# A minibinder against a Streptomyces helix-turn-helix regulator

A leucine on an accessible strand marked the site on this target, a helix-turn-helix transcriptional regulator from Streptomyces. It offered both backbone for hydrogen bonding and a hydrophobic side chain for packing.

Target sequence: MSQLRHHPEITFVDDSRQTPPQIALLLTGSVEESTLRSLRSFAETDVRVVLVVDRMRDADLLDVAECGVTSIVWRREATSRRLLRAVLAARRGEGDLPADLLGTVITHLGRLKGDTRGRAGAAPLGMTQREIEILQLVAEGLDTAEIADKLAYSERTVKNVLQHLTSRFQLRNRVHAVAYALRAGYI

Starting binder, 64 residues: DYIYIAVLIKNFKIEGEDETYNLYLMLRLDDDGEVKILKVTSENKELGGKVKKSAKEFFKEFFS

Predicted structure:
Amino acid sequence: MSQLRHHPEITFVDDSRQTPPQIALLLTGSVEESTLRSLRSFAETDVRVVLVVDRMRDADLLDVAECGVTSIVWRREATSRRLLRAVLAARRGEGDLPADLLGTVITHLGRLKGDTRGRAGAAPLGMTQREIEILQLVAEGLDTAEIADKLAYSERTVKNVLQHLTSRFQLRNRVHAVAYALRAGYI
Amino acid sequence: DYIYIAVLIKNFKIEGEDETYNLYLMLRLDDDGEVKILKVTSENKELGGKVKKSAKEFFKEFFS
Repeated sequence: MSQLRHHPEITFVDDSRQTPPQIALLLTGSVEESTLRSLRSFAETDVRVVLVVDRMRDADLLDVAECGVTSIVWRREATSRRLLRAVLAARRGEGDLPADLLGTVITHLGRLKGDTRGRAGAAPLGMTQREIEILQLVAEGLDTAEIADKLAYSERTVKNVLQHLTSRFQLRNRVHAVAYALRAGYI
Repeated sequence: DYIYIAVLIKNFKIEGEDETYNLYLMLRLDDDGEVKILKVTSENKELGGKVKKSAKEFFKEFFS
């Protein structure tokens, strides 16, 4: 609530009598928690968002997509013409993604189809909170017994989570999983 | 007829200043692609005339 009051999108815009905005253009360097709070606020409205960023990791893309954002522009490509195109597409309810982000989305969809646990029907697209917690401790140098003790799990549970995680993301081992998680922005 | 656009800029920097600003602008876009800046404010600071002018110039070039 207080974050919304300090974000001038709704409550602190001058009391002009013009039509409320239909589009929000959000320019930031990277996707941070404050960015996601803003996006969640817009998701509660009819306002469509065009997000302009310098960079985005796989985990950031998933978080942004959960907020309903379908229009993303790289700041390095943000010419007048490109931004106008994104705004007009958003006005019409269309998506507009850079080609490299579209490739990332397609890759995530491919991983979902490659999940052998498909019997459950709803495999997550990204890492779960449980997987992230375990990988953070692996990255800190804890072994399976230490992780199990710290999180109040059995060692079998920790091993199973790591095994399913590496299988689901097609990773070779826990070292590879830590490296991927760091590069993708999960940890 | 018009598209009203709220623009939020994190960490806007003005040449010669170390401080950054979190800016809010309200824009109006017409059918010809012309942009009018209706308002410029900051969420965390009162804006001086120099900052408002710099932000307006930035956005006119950006959308012109």

That leucine was target L27. The binder's first strand paired with the target backbone from Q22 to L27, while its helix lay near target A78, S80 and L83. All structures and binding outcomes here came from computational prediction, not measurement. Each round mutated the parent, meaning the best binder so far, and only mutations that improved on it were carried forward.

## Round 1

Two mutations came together, A to L at position 6 and F to Y at position 63. Binder A6, on the first strand, touched target P21, while F63, on the helix, grazed target S80 and L83.

Predicted affinity rose, and this design became the parent. In a shifted pose, L6 added contacts with target E9, I10, V13 and F42, and Y63 settled against S80 and L83. Both larger side chains plausibly improved packing, though their contributions could not be separated.

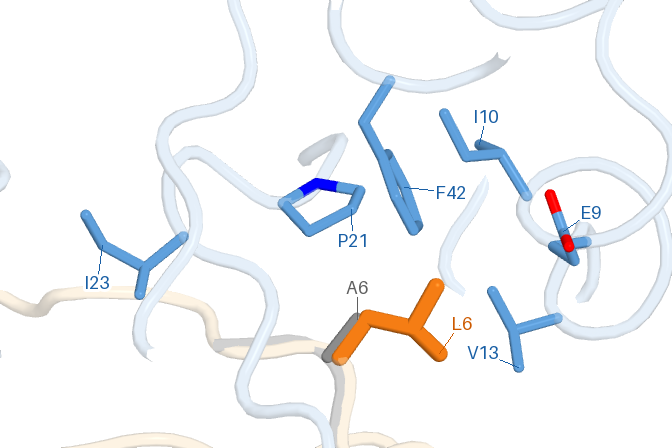
A to L at position 6, with the old side chain gray, the new one orange and target residues, including V13, P21 and F42, blue. These views use one predicted model apiece and draw its polar contacts as dashes; some don't hold up in repeat predictions, and the text doesn't count them.

## Round 2

L to V at position 29 accompanied F to Y at position 62. Binder L29, on the second strand, touched target L84; F62, on the helix, sat among target L27, V52, A78 and L83.

The variant ranked worse. The pose moved, V29 had no stable contact, and Y62 retained only L83. A shortened side chain, a hydroxyl in nonpolar surroundings, or both may have been responsible.

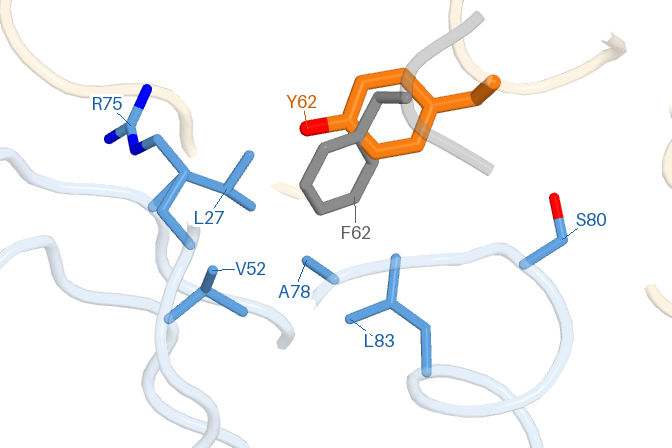
F to Y at position 62, beside target L27, V52, A78 and L83.

## Round 3

The mutation was L to K at position 8, where the first-strand leucine lay against target E9, L26 and F42.

Predicted affinity fell. K8 preserved the backbone pairing and formed a salt bridge with target E9, but left L26 and F42. The charge pair apparently did not repay the lost hydrophobic packing.

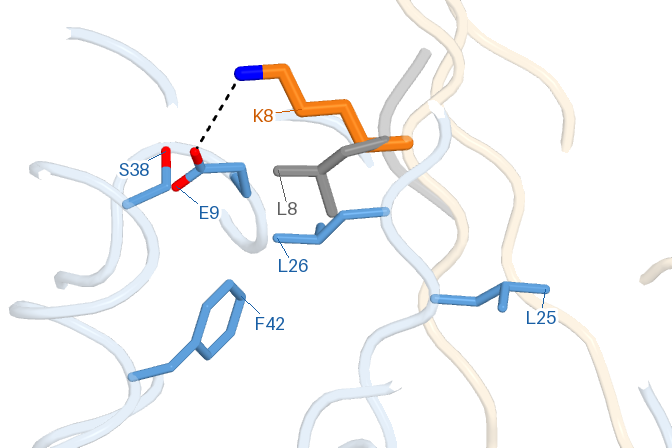
L to K at position 8, near target E9, L26 and F42.

## Round 4

Y to E at position 24 was paired with Y to F at position 63. Binder Y24, on the second strand, contacted target E9 and F12, and Y63 rested on target S80 and L83.

This design ranked worse than its parent. The pose shifted, leaving E24 without a steady partner and F63 only brushing S80. Repulsion from target E9 or looser helix packing could have contributed.

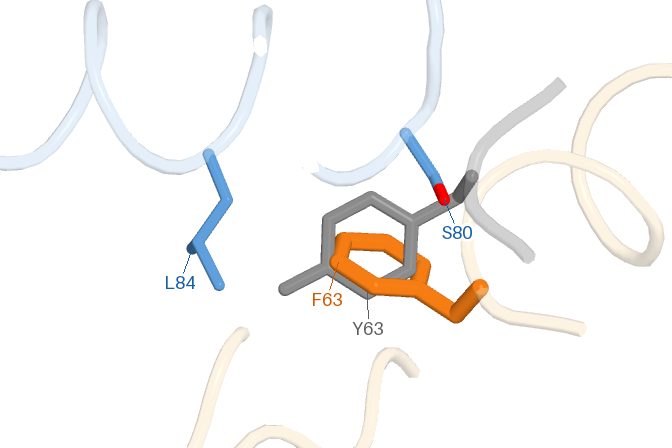
Y to F at position 63, near target S80 and L84, with the old binder overlaid on the new pose.

## Round 5

M to Y at position 26 replaced a second-strand methionine that touched target V13 and P21.

The design ranked better and became the parent. Y26 packed against target F12 and Q18 and hydrogen-bonded to the backbone of target T19. Tyrosine probably suited this spot by offering both a ring for packing and a hydroxyl for the target loop.

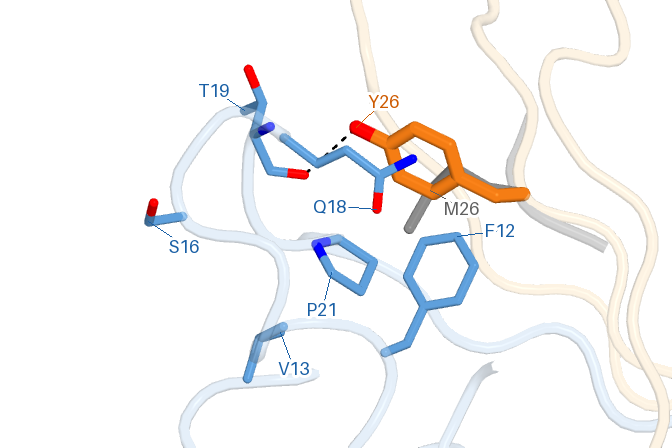
M to Y at position 26, among target F12, V13, Q18, T19 and P21.

## Round 6

Y to R at position 63 changed a residue that lay against target S80 and L83 and made a backbone hydrogen bond to S80.

A fall in predicted affinity followed. R63 only skimmed target T79 and S80, and binder F59 lost contact with target L25. A flexible, charged chain seemed a poor substitute for a ring on this partly hydrophobic surface.

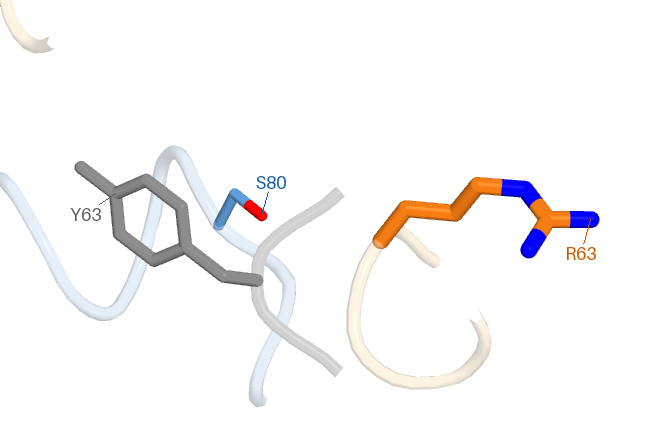
Y to R at position 63, beside target S80, with the old binder overlaid on the new pose.

## Round 7

L to K at position 8 was combined with V to I at position 40. Binder L8 touched target L26 and F42, whereas V40, on the third strand, had no consistent target contact.

The pair ranked far worse. K8 kept L26, formed a salt bridge with target E9 and hydrogen-bonded to target S38, but lost F42; I40 remained unengaged. Losing F42 may have mattered, as in round 3, although the contacts did not explain the larger drop.

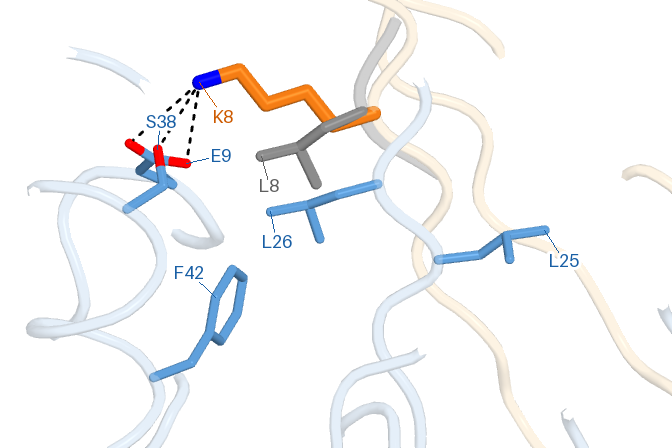
L to K at position 8, with target E9, L26, S38 and F42.

## Round 8

I to V at position 5 shortened a first-strand residue lying against target I23 and V87.

Predicted affinity was essentially unchanged, and the parent was kept. V5 held I23 but no longer reached V87, suggesting that this particular contact contributed little.

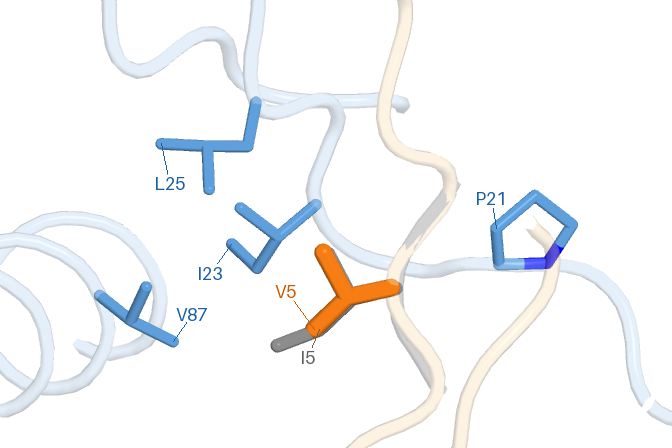
I to V at position 5, near target I23 and V87.

## Round 9

The helix received F to L at position 62 and Y to F at position 63. Binder F62 contacted target L27, V52, A78 and L83, while Y63 engaged target S80 and L83.

Predicted affinity fell sharply. L62 kept only L83, and F63 lay against target L25 and L83 without the hydrogen bond to S80. Changing both neighbors may have loosened the helix's hold, but neither mutation was isolated.

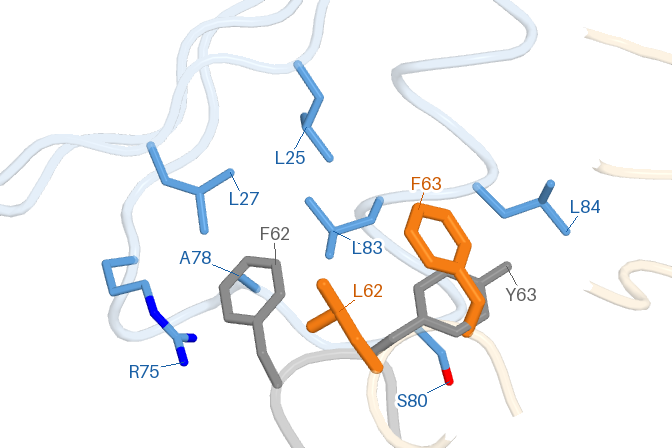
F to L at position 62 and Y to F at position 63, with target L25, L27, S80 and L83.

## Round 10

I to V at position 9 altered a first-strand residue that rested on target L27.

The variant ranked worse. V9 still touched L27, but binder I3, F59 and F62 lost target V87, L25 and A78, respectively. Any cost was perhaps indirect, since the local contact did not explain it.

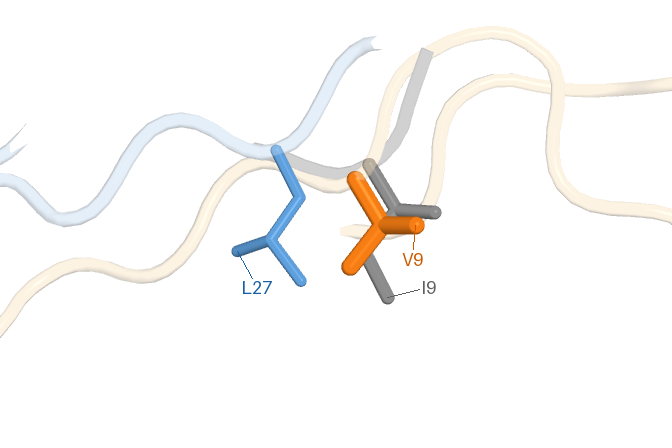
I to V at position 9, beside target L27.

## Round 11

I to V at position 9 was joined by F to L at position 62. Both original residues touched target L27, and F62 also reached target V52, A78 and L83.

The design ranked about level with the parent, which was retained. V9 only brushed L27, while L62 packed against L27 and L83. The smaller side chains may have accommodated each other, but the contacts did not clearly explain the contrast with rounds 9 and 10.

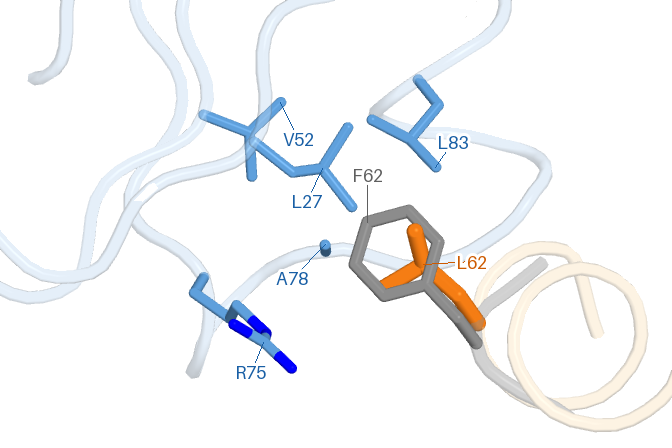
F to L at position 62, among target L27, V52, A78 and L83.

## Round 12

I to Y at position 3 came with F to I at position 58. Binder I3, on the first strand, touched target V87 and R91; F58, on the helix, touched target L27.

Predicted affinity fell steeply. Y3 switched to target L88, and I58 made no lasting contact. Excess bulk at the first position, lost reach at the second, or both could account for the result.

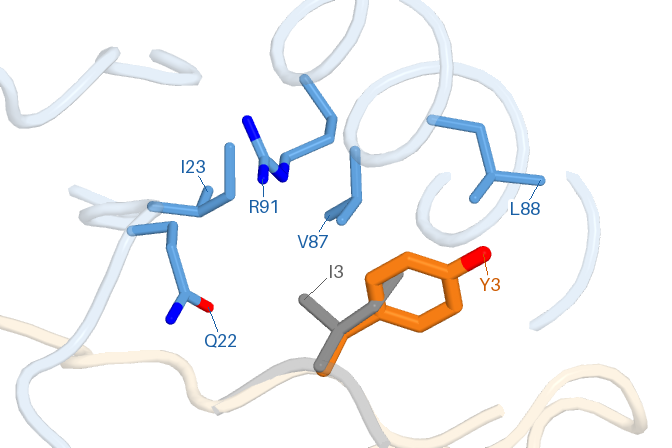
I to Y at position 3, near target V87, L88 and R91.

## Round 13

The mutations were Y to T at position 26 and Y to D at position 63. Binder Y26 engaged target F12, Q18 and T19, and Y63 engaged target S80 and L83.

This variant ranked far worse. In an altered pose, T26 had no stable partner and D63 hydrogen-bonded to target H7 instead. The small polar residues probably could not replace the packing of two rings.

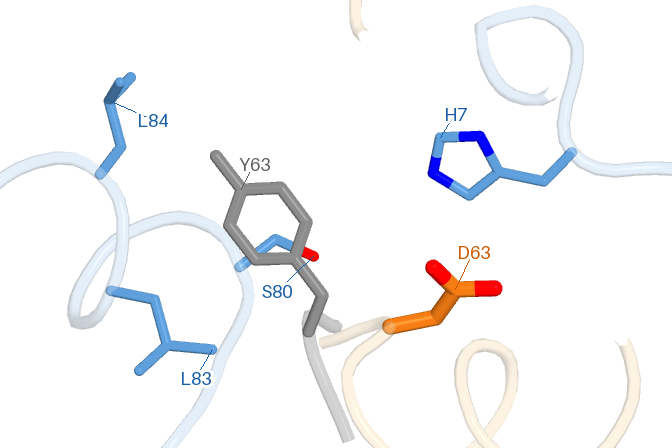
Y to D at position 63, with target H7, S80 and L83.

## Round 14

Y to F at position 26 removed the hydroxyl from a residue that touched target F12 and Q18 and hydrogen-bonded to the backbone of target T19.

Predicted affinity fell. Despite keeping the ring, F26 made no persistent target contact, suggesting that the hydrogen bond had held the ring in place.

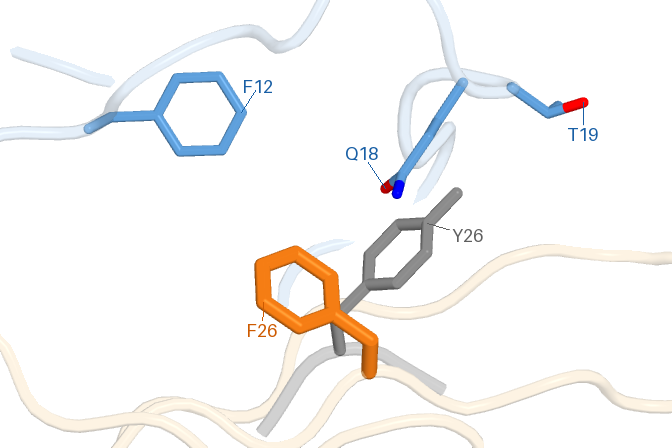
Y to F at position 26, beside target F12, Q18 and T19.

## Round 15

K to L at position 10 accompanied S to A at position 42. Binder K10, in a loop, touched target L26 and T28 and hydrogen-bonded to target S38 and the L27 backbone. Binder S42, on the third strand, had no regular target contact.

The ranking held about steady, so the parent stayed. L10 lost the S38 bond but kept the other contacts and added target T35, possibly an even trade. A42 remained unengaged.

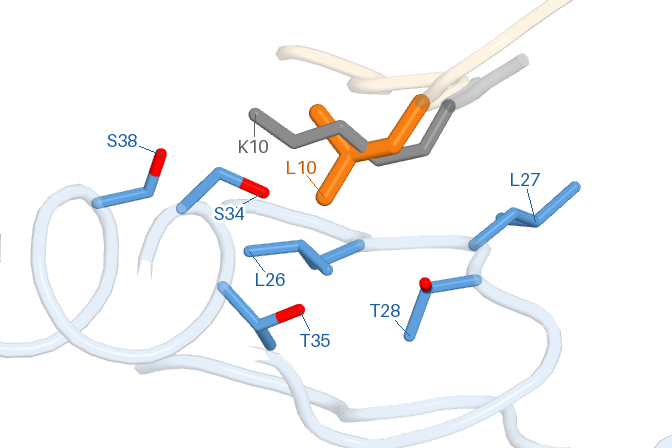
K to L at position 10, near target L26, T28, T35 and S38.

## Round 16

K to L at position 10 was paired with L to G at position 29. Binder K10 engaged target L26, L27, T28 and S38, while L29 lay against target L84.

The design ranked far worse. Its placement on the target was too uncertain to assign contacts. Because L10 had been tolerated in round 15, glycine was the likelier cause, removing a packing side chain and perhaps destabilizing the second strand.

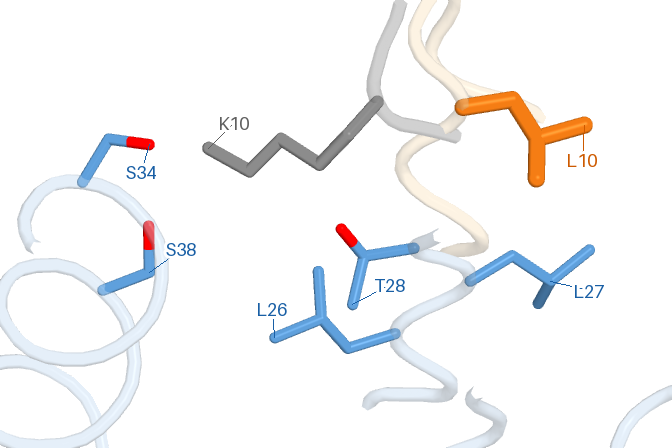
K to L at position 10, near target L26, T28 and S38, with the variant overlaid on the parent's pose.

## What the target wants from a binder

The best design came from round 5 and ranked far better than the start. It carried A to L at position 6, M to Y at position 26 and F to Y at position 63, and its interface was predicted with confidence.

Final binder: DYIYILVLIKNFKIEGEDETYNLYLYLRLDDDGEVKILKVTSENKELGGKVKKSAKEFFKEFYS

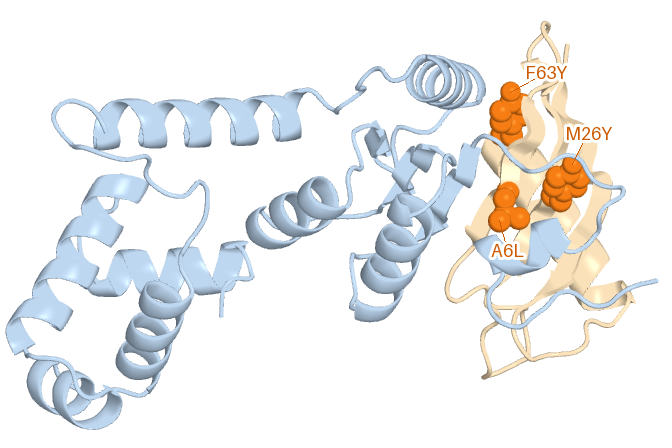
The final complex, with the target pale blue, the binder pale orange and side chains that differ from the start as orange spheres.

The predictions favored backbone pairing through binder positions 4, 6, 8 and 10, supported by hydrophobic side chains: L6 against target F12 and P21, and L8 against target L26 and F42. They also favored two tyrosines, Y26 reaching the backbone of target T19 and Y63 lying on target S80 and L83. Binder I9, F58 and F62 gathered around target L27, while I3 and L29 covered target V87 and L84, respectively.

Valine was tolerated at position 5, as was leucine at 10 or 62 in particular combinations. The predictions disfavored lysine at 8, even with a salt bridge, along with charge at 63, loss of the hydroxyl at 26 and valine alone at 9. Smaller residues at 29 or 58 and tyrosine at 3 or 62 also appeared best avoided, though that evidence came only from paired mutations.